Reshaping a two-helix binder against a Bacillota acyltransferase

The target is an acyltransferase from Bacillota, or possibly one domain of it; enzymes of this class move acyl groups from one molecule to another. The surface covered by the binder is varied. At one edge, short helices present the positively charged R3 and K4 beside Y7, L8, L11 and I12. The middle is built from strands, with K55, I57, F78 and T98 exposed, and next to it stands the large aromatic W133. At the far edge, loops contribute G149, V151, A153, D165, I167, R169 and V176. Greasy patches therefore alternate with charges of both signs.

Target sequence: MSRKLRYLFRLIFNFFRIPLLKVLTVGKFKSPTYMLASPRSEFRIEEKGSIFIKKLINMEEILWCMLLGGKIRIGSAFINRNCVIVSKKEIDIGDRVTIGPNVCIYDHDHNLKAESLEDSFVSERICIDDEVWIGAQAVILKGVHIGKGAVIAAGAVVVNDIPPDAIARGVPAKIV

The binder is a 63-residue miniprotein that lays two helices across this surface. In the starting design, helix 1 runs from the target's Y7 past K55 and W133 to the loop around G149 and D165. Helix 2 runs from R169 and V176 back across W133 to F78.

Starting binder sequence: MSLEEILDEDIEEPIENIRRDRDRLRKILEEKEKAGSNDEEFKEVLREEIAEMEDEIEDLEAI

The structures and the effects on binding described here were all computed; none was measured in an experiment. Each variant carries one mutation and is compared with the parent, the best design up to that point.

1. The first mutation was E56→M, on helix 2. In the parent, E56 hydrogen-bonded to the target's N80 and lay against N80 and W133. The change is predicted to be tolerated, with binding about equal to the parent's, so the parent was kept. M56 still touched W133 and now reached the target's F78 as well. The new nonpolar contact probably made up for the lost hydrogen bond, although small shifts elsewhere, including the loss of a salt bridge from D8 to the target's R3, blur the comparison.

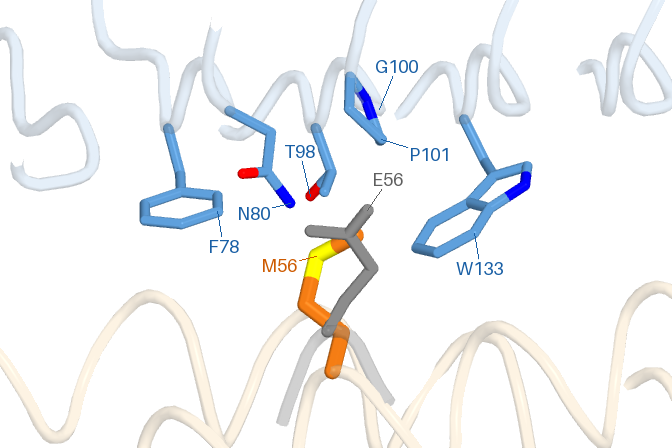
Mutation E56→M on the binder, near target residues F78, N80 and W133, with the old side chain in gray, the new one in orange and the target in blue. The close-ups each come from a single predicted structure, whose polar contacts are dashed; the text goes by what most predictions agree on, which may be fewer bonds.

2. Next came I18→K, on helix 1. I18 was a nonpolar side chain resting on the target's T98 and W133. Replacing it is predicted to be severely damaging, and the parent stayed in place. The lysine could not be placed with confidence, so its contacts are unknown. A likely reason for the loss is that a charged side chain is a poor substitute for a greasy one at this spot.

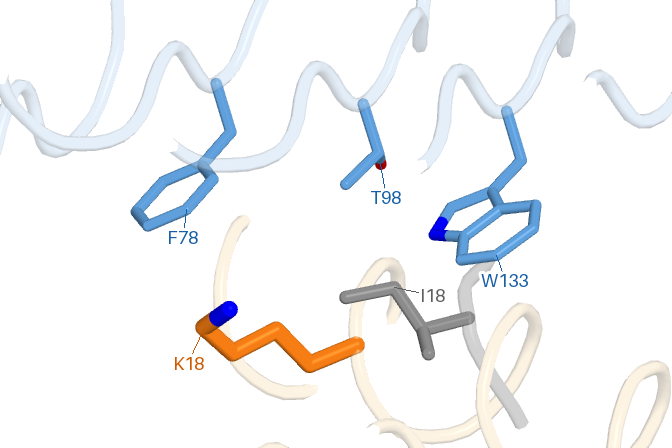
Mutation I18→K on the binder, near target residues F78, T98 and W133.

3. M53→A shortened a side chain on helix 2 that lay against the target's W133. Severely damaging is again the prediction, and the parent was unchanged. A53 still touched W133, and new salt bridges appeared elsewhere, from E4 to the target's K4 and from D10 to its K55. They evidently did not compensate. Alanine is much smaller than methionine, so it probably covers too little of the tryptophan.

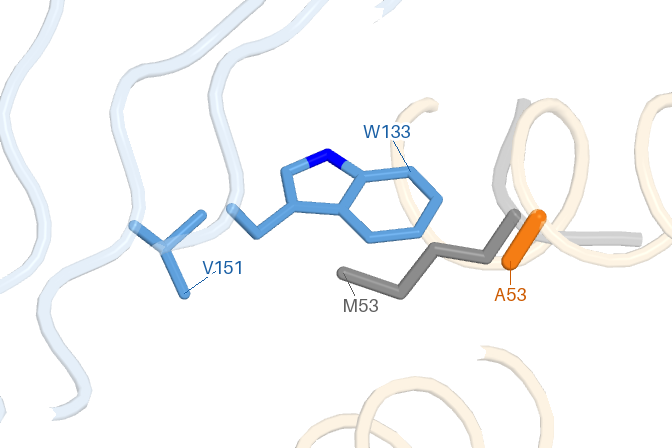
Mutation M53→A on the binder, near target residues W133 and V151.

4. F42→L exchanged an aromatic side chain for a smaller nonpolar one near the start of helix 2, where F42 lay against the target's V176. This variant is predicted to be tolerated, neither clearly better nor clearly worse, and the parent was retained. L42 kept the contact with V176, while E13 on helix 1 lost its contact with the target's R96. Both side chains are nonpolar, which probably explains why so little changed.

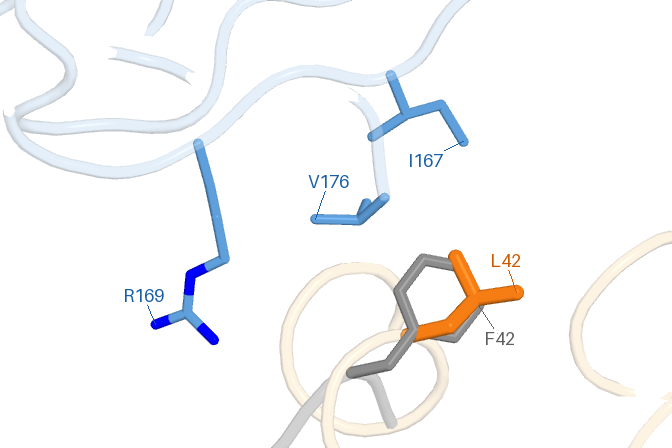
Mutation F42→L on the binder, near target residues I167, R169 and V176.

5. D21→M replaced a negative charge on helix 1 with a long nonpolar side chain. D21 had only grazed the target's E131 and W133. The mutation is predicted to be advantageous, so this variant became the new parent. M21 settled against the target's G149 and V151. The gain probably comes from trading a little-used charge, close to the like-charged E131, for nonpolar contact. Elsewhere, E4 formed a salt bridge with the target's K4 and F42 reached I167.

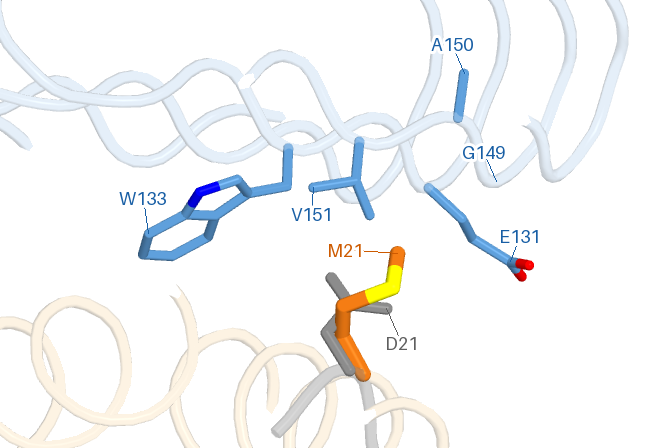
Mutation D21→M on the binder, near target residues E131, W133, G149 and V151.

6. R24→Q, also on helix 1, removed a positive charge. In the new parent, the side chain of R24 hydrogen-bonded to the backbone of the target's G149. The prediction is severely damaging, and the parent carried on unchanged. Q24 had no steady contact with the target, and the neighboring M21 moved off G149 and V151 onto W133. Glutamine is shorter and uncharged, so it probably cannot do the arginine's work here.

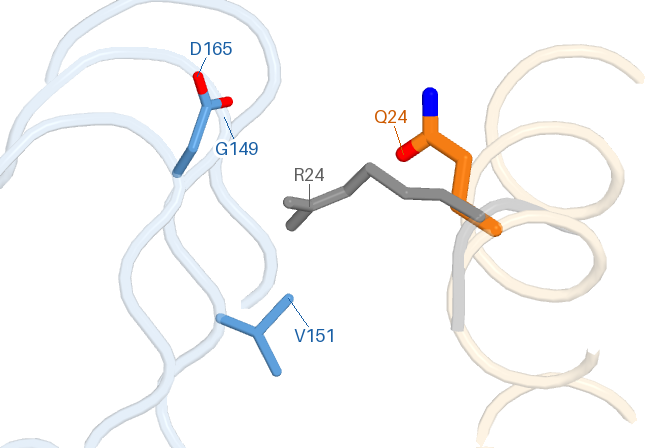
Mutation R24→Q on the binder, near target residues G149, V151 and D165.

7. D8→N removed a negative charge from helix 1 while barely altering the size of the side chain. In this parent, D8 made no steady contact with the target, though the positively charged R3 and K4 are close by. The swap is predicted to be tolerated, and the parent was not replaced. N8 only skimmed the target's K4. A residue that contributed little contact probably had little to lose.

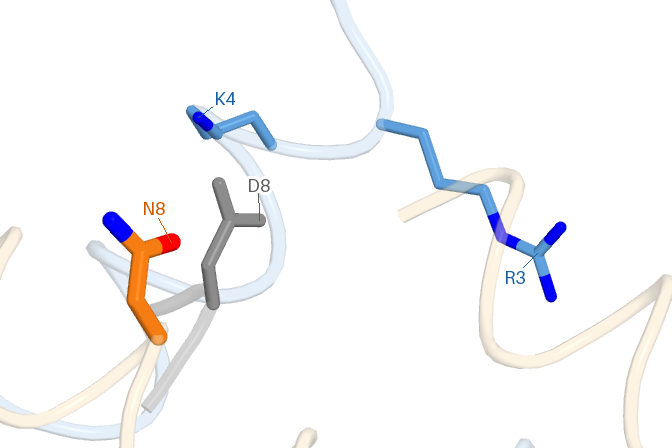
Mutation D8→N on the binder, near target residues R3 and K4.

8. F42→L was then made in the parent carrying M21. Here F42 touched both I167 and V176 of the target. This time the mutation is predicted to be advantageous, and the variant became the parent. L42 kept V176 but gave up I167, while nearby E41 gained contact with the target's R169 and V176, and P14 on helix 1 reached F78. These neighboring contacts may account for the gain, but the contacts do not settle why the same swap was merely neutral before M21 was present.

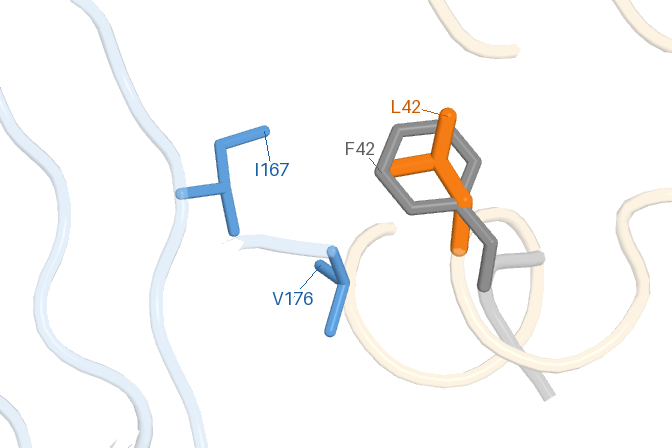
Mutation F42→L on the binder carrying M21, near target residues I167 and V176.

9. E48→Y put an aromatic ring on helix 2 in place of a glutamate that formed a salt bridge with the target's R169. The variant is predicted to be tolerated, about level with the parent, which remained the reference. Y48 lay against the target's A154 instead. That contact, together with new ones from E13 and N17 to the target's R96, may have offset the lost salt bridge.

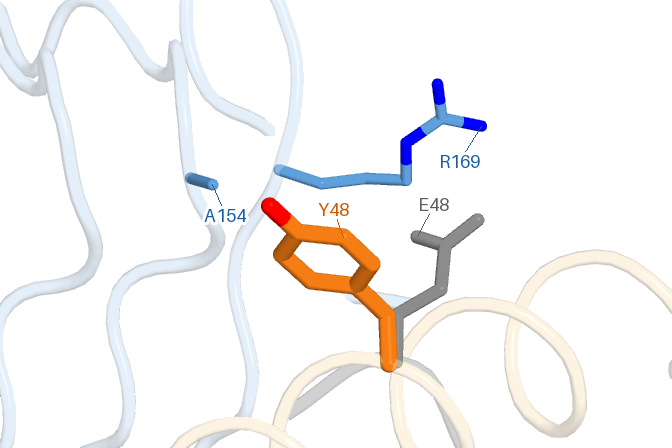
Mutation E48→Y on the binder, near target residues A154 and R169.

10. L46→W enlarged a nonpolar side chain on helix 2 that only brushed the target's I167. Binding is predicted to be severely damaged, and the parent was left as it was. W46 did gain fuller contact with I167, but E41 lost its contact with the target's V176. Tryptophan is far bulkier than leucine, so crowding is a plausible cause, though the listed contacts do not prove it.

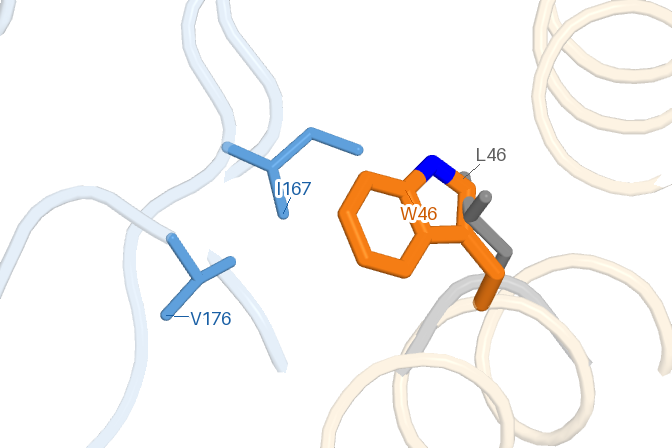
Mutation L46→W on the binder, near target residues I167 and V176.

11. R24→H tried a different replacement for the helix 1 arginine. In the current parent, R24 hydrogen-bonded to the backbone of the target's G149 and formed a salt bridge with D165. The result is predicted to be severely damaging, and the parent stood. H24 kept neither interaction and made no steady contact. As with glutamine, the shorter side chain probably fails to replace the arginine's reach and firm positive charge.

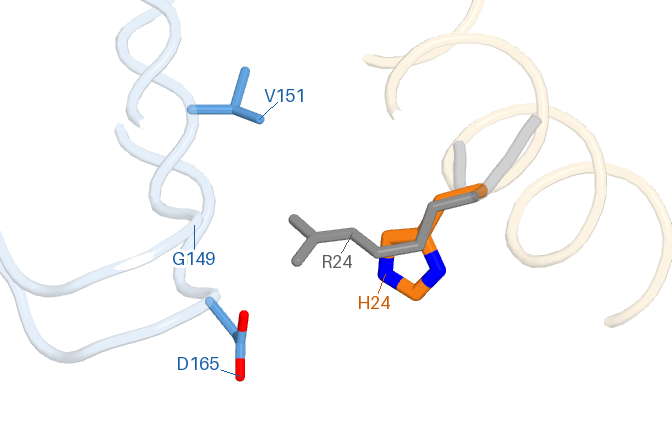
Mutation R24→H on the binder, near target residues G149, V151 and D165.

12. L42→P placed a proline in helix 2, where L42 lay against the target's V176. The mutation is predicted to be damaging, and the parent was kept. P42 still touched V176, so the direct contact does not explain the loss. Proline fits poorly within most helices, which may have disturbed the surroundings; E41, right beside it, lost its own contact with V176.

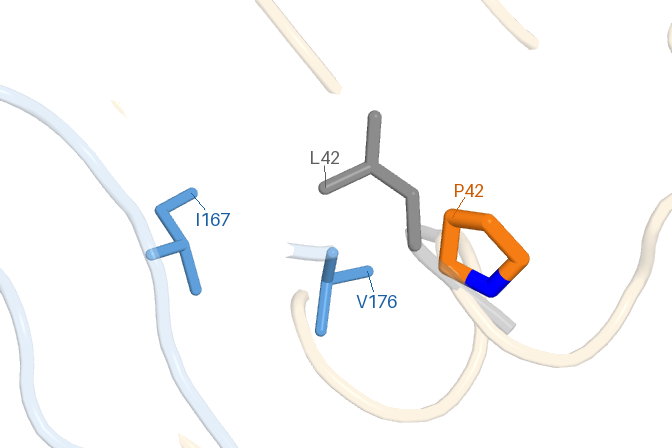
Mutation L42→P on the binder, near target residues I167 and V176.

13. M53→E kept a fairly long side chain against the target's W133 but gave it a negative charge. It is predicted to be severely damaging, and the parent did not change. E53 remained in contact with W133, while M21 shifted from G149 toward the same tryptophan. Touching W133 is evidently not enough; a charged group is probably a poor partner for this broad aromatic surface.

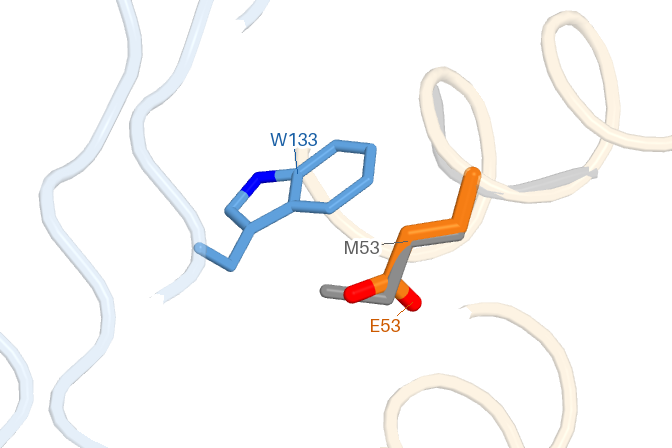
Mutation M53→E on the binder, near target residue W133.

14. N17→M replaced a polar side chain on helix 1 with a nonpolar one. N17 lay against the target's R96. The prediction is severely damaging, so the parent was retained. M17 touched R96 and also E131, yet these added contacts brought no benefit. A likely reason is that a greasy side chain gains little beside two charged residues.

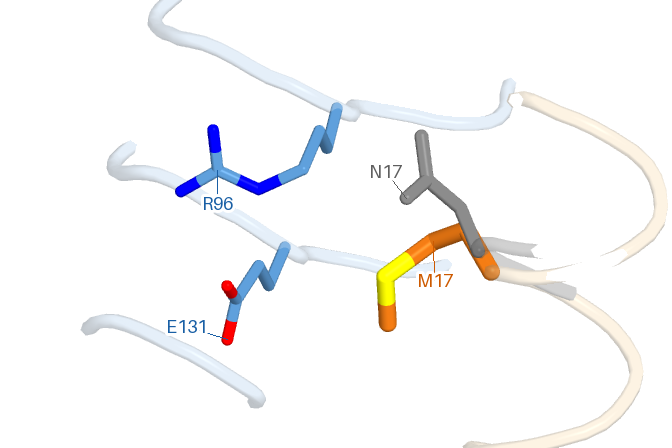
Mutation N17→M on the binder, near target residues R96 and E131.

15. N17→I tested a more compact nonpolar side chain at the same position, again starting from an asparagine against the target's R96. This variant is predicted to be damaging, though less so than the methionine, and the parent remained in place. I17 still touched R96, while D10 lost some of its contact with the target's K55. The loss of polarity beside a charged arginine is again the likeliest explanation.

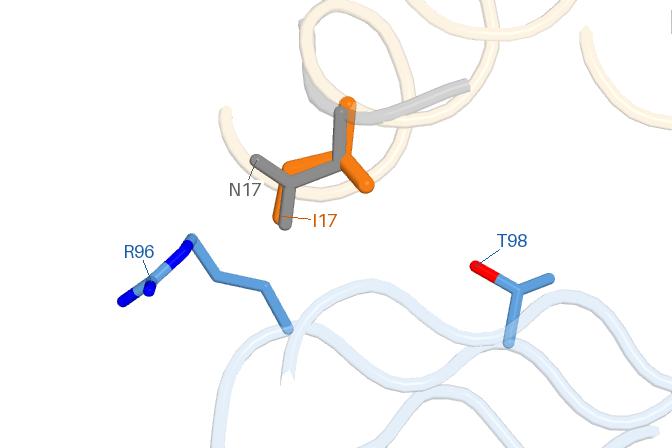
Mutation N17→I on the binder, near target residues R96 and T98.

16. I18→S swapped the helix 1 isoleucine, which lay against the target's T98 and W133, for a small polar residue. Severely damaging is the prediction, and the parent was unchanged. S18 merely grazed T98 and lost W133 altogether. Serine is probably too small and too polar to fill the space. Contacts near the start of helix 1, with the target's L8, L11 and I12, were lost too.

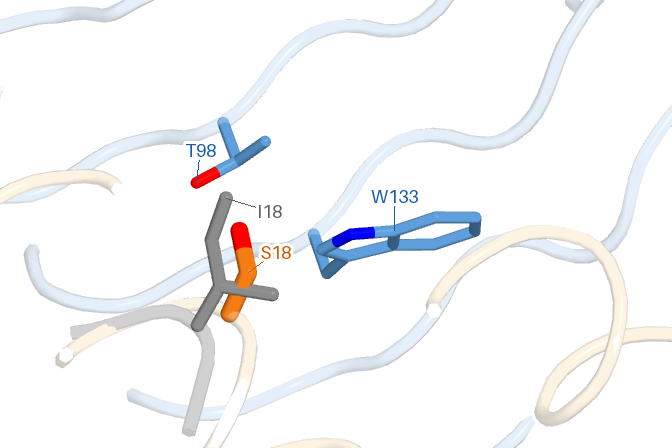
Mutation I18→S on the binder, near target residues T98 and W133.

17. E41→F replaced a glutamate on helix 2 that formed a salt bridge with the target's R169 and also touched V176. The change is predicted to be damaging, and the parent held its place. F41 still lay against both residues, but without the salt bridge. Losing the negative charge opposite R169 is the likely cost.

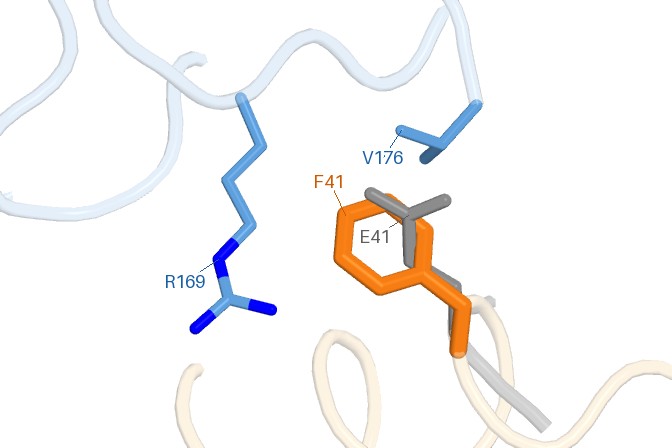
Mutation E41→F on the binder, near target residues R169 and V176.

18. A62→V made a small side chain near the end of helix 2 slightly larger. A62 had only skimmed the target's R3. The variant is predicted to be damaging, so the parent was kept. V62 made fuller contact with R3, so the contacts do not explain the loss.

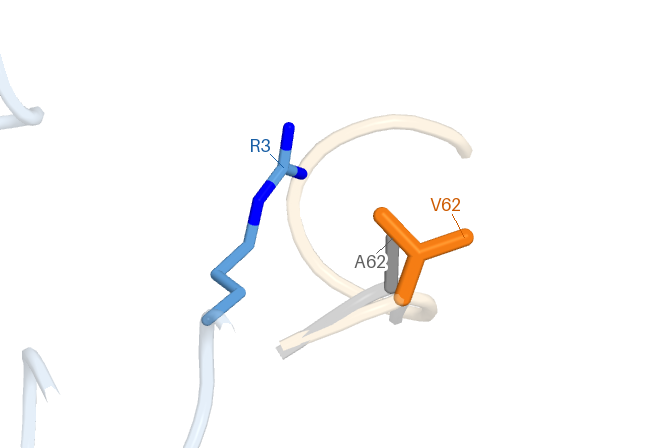
Mutation A62→V on the binder, near target residue R3.

The best design is therefore the parent carrying D21→M and F42→L. It is predicted to bind far better than the starting design.

Final binder sequence: MSLEEILDEDIEEPIENIRRMRDRLRKILEEKEKAGSNDEELKEVLREEIAEMEDEIEDLEAI

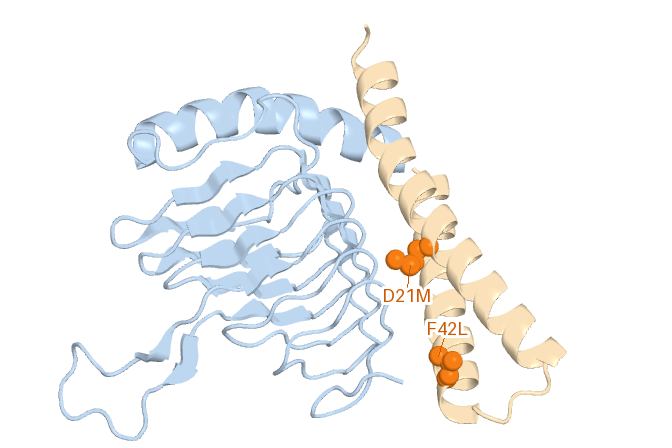
The whole final complex, with the target in pale blue, the binder in pale orange and the side chains that differ from the starting design shown as orange spheres.

What does this target want from a binder? The predictions favor a nonpolar center around W133. Position 18 needs a sizable greasy side chain against T98 and W133, since both lysine and serine were severely damaging. Position 53 needs one that is long as well as uncharged, since alanine and glutamate both failed while still touching W133.

Around that center, charge should be matched to the target. An arginine at 24 suits the backbone of G149 and the acidic D165, and neither glutamine nor histidine replaced it. A glutamate at 41 suits R169, whereas the salt bridge from 48 to the same arginine appears dispensable. Beside R96, the polar asparagine at 17 is favored over methionine or isoleucine.

At the edges, a nonpolar side chain at 21 is favored against G149 and V151. Leucine at 42 suits V176, but its advantage appeared only once M21 was present, and proline should be avoided there. Positions 8 and 56 tolerated the single changes tried, which suggests some freedom.

The main things to avoid are charge or lost bulk against W133, greasy side chains beside R96, and extra bulk at 46 or 62, where the reasons are less certain. More contact did not reliably mean better predicted binding: the kind of side chain mattered as much as whether it touched the target.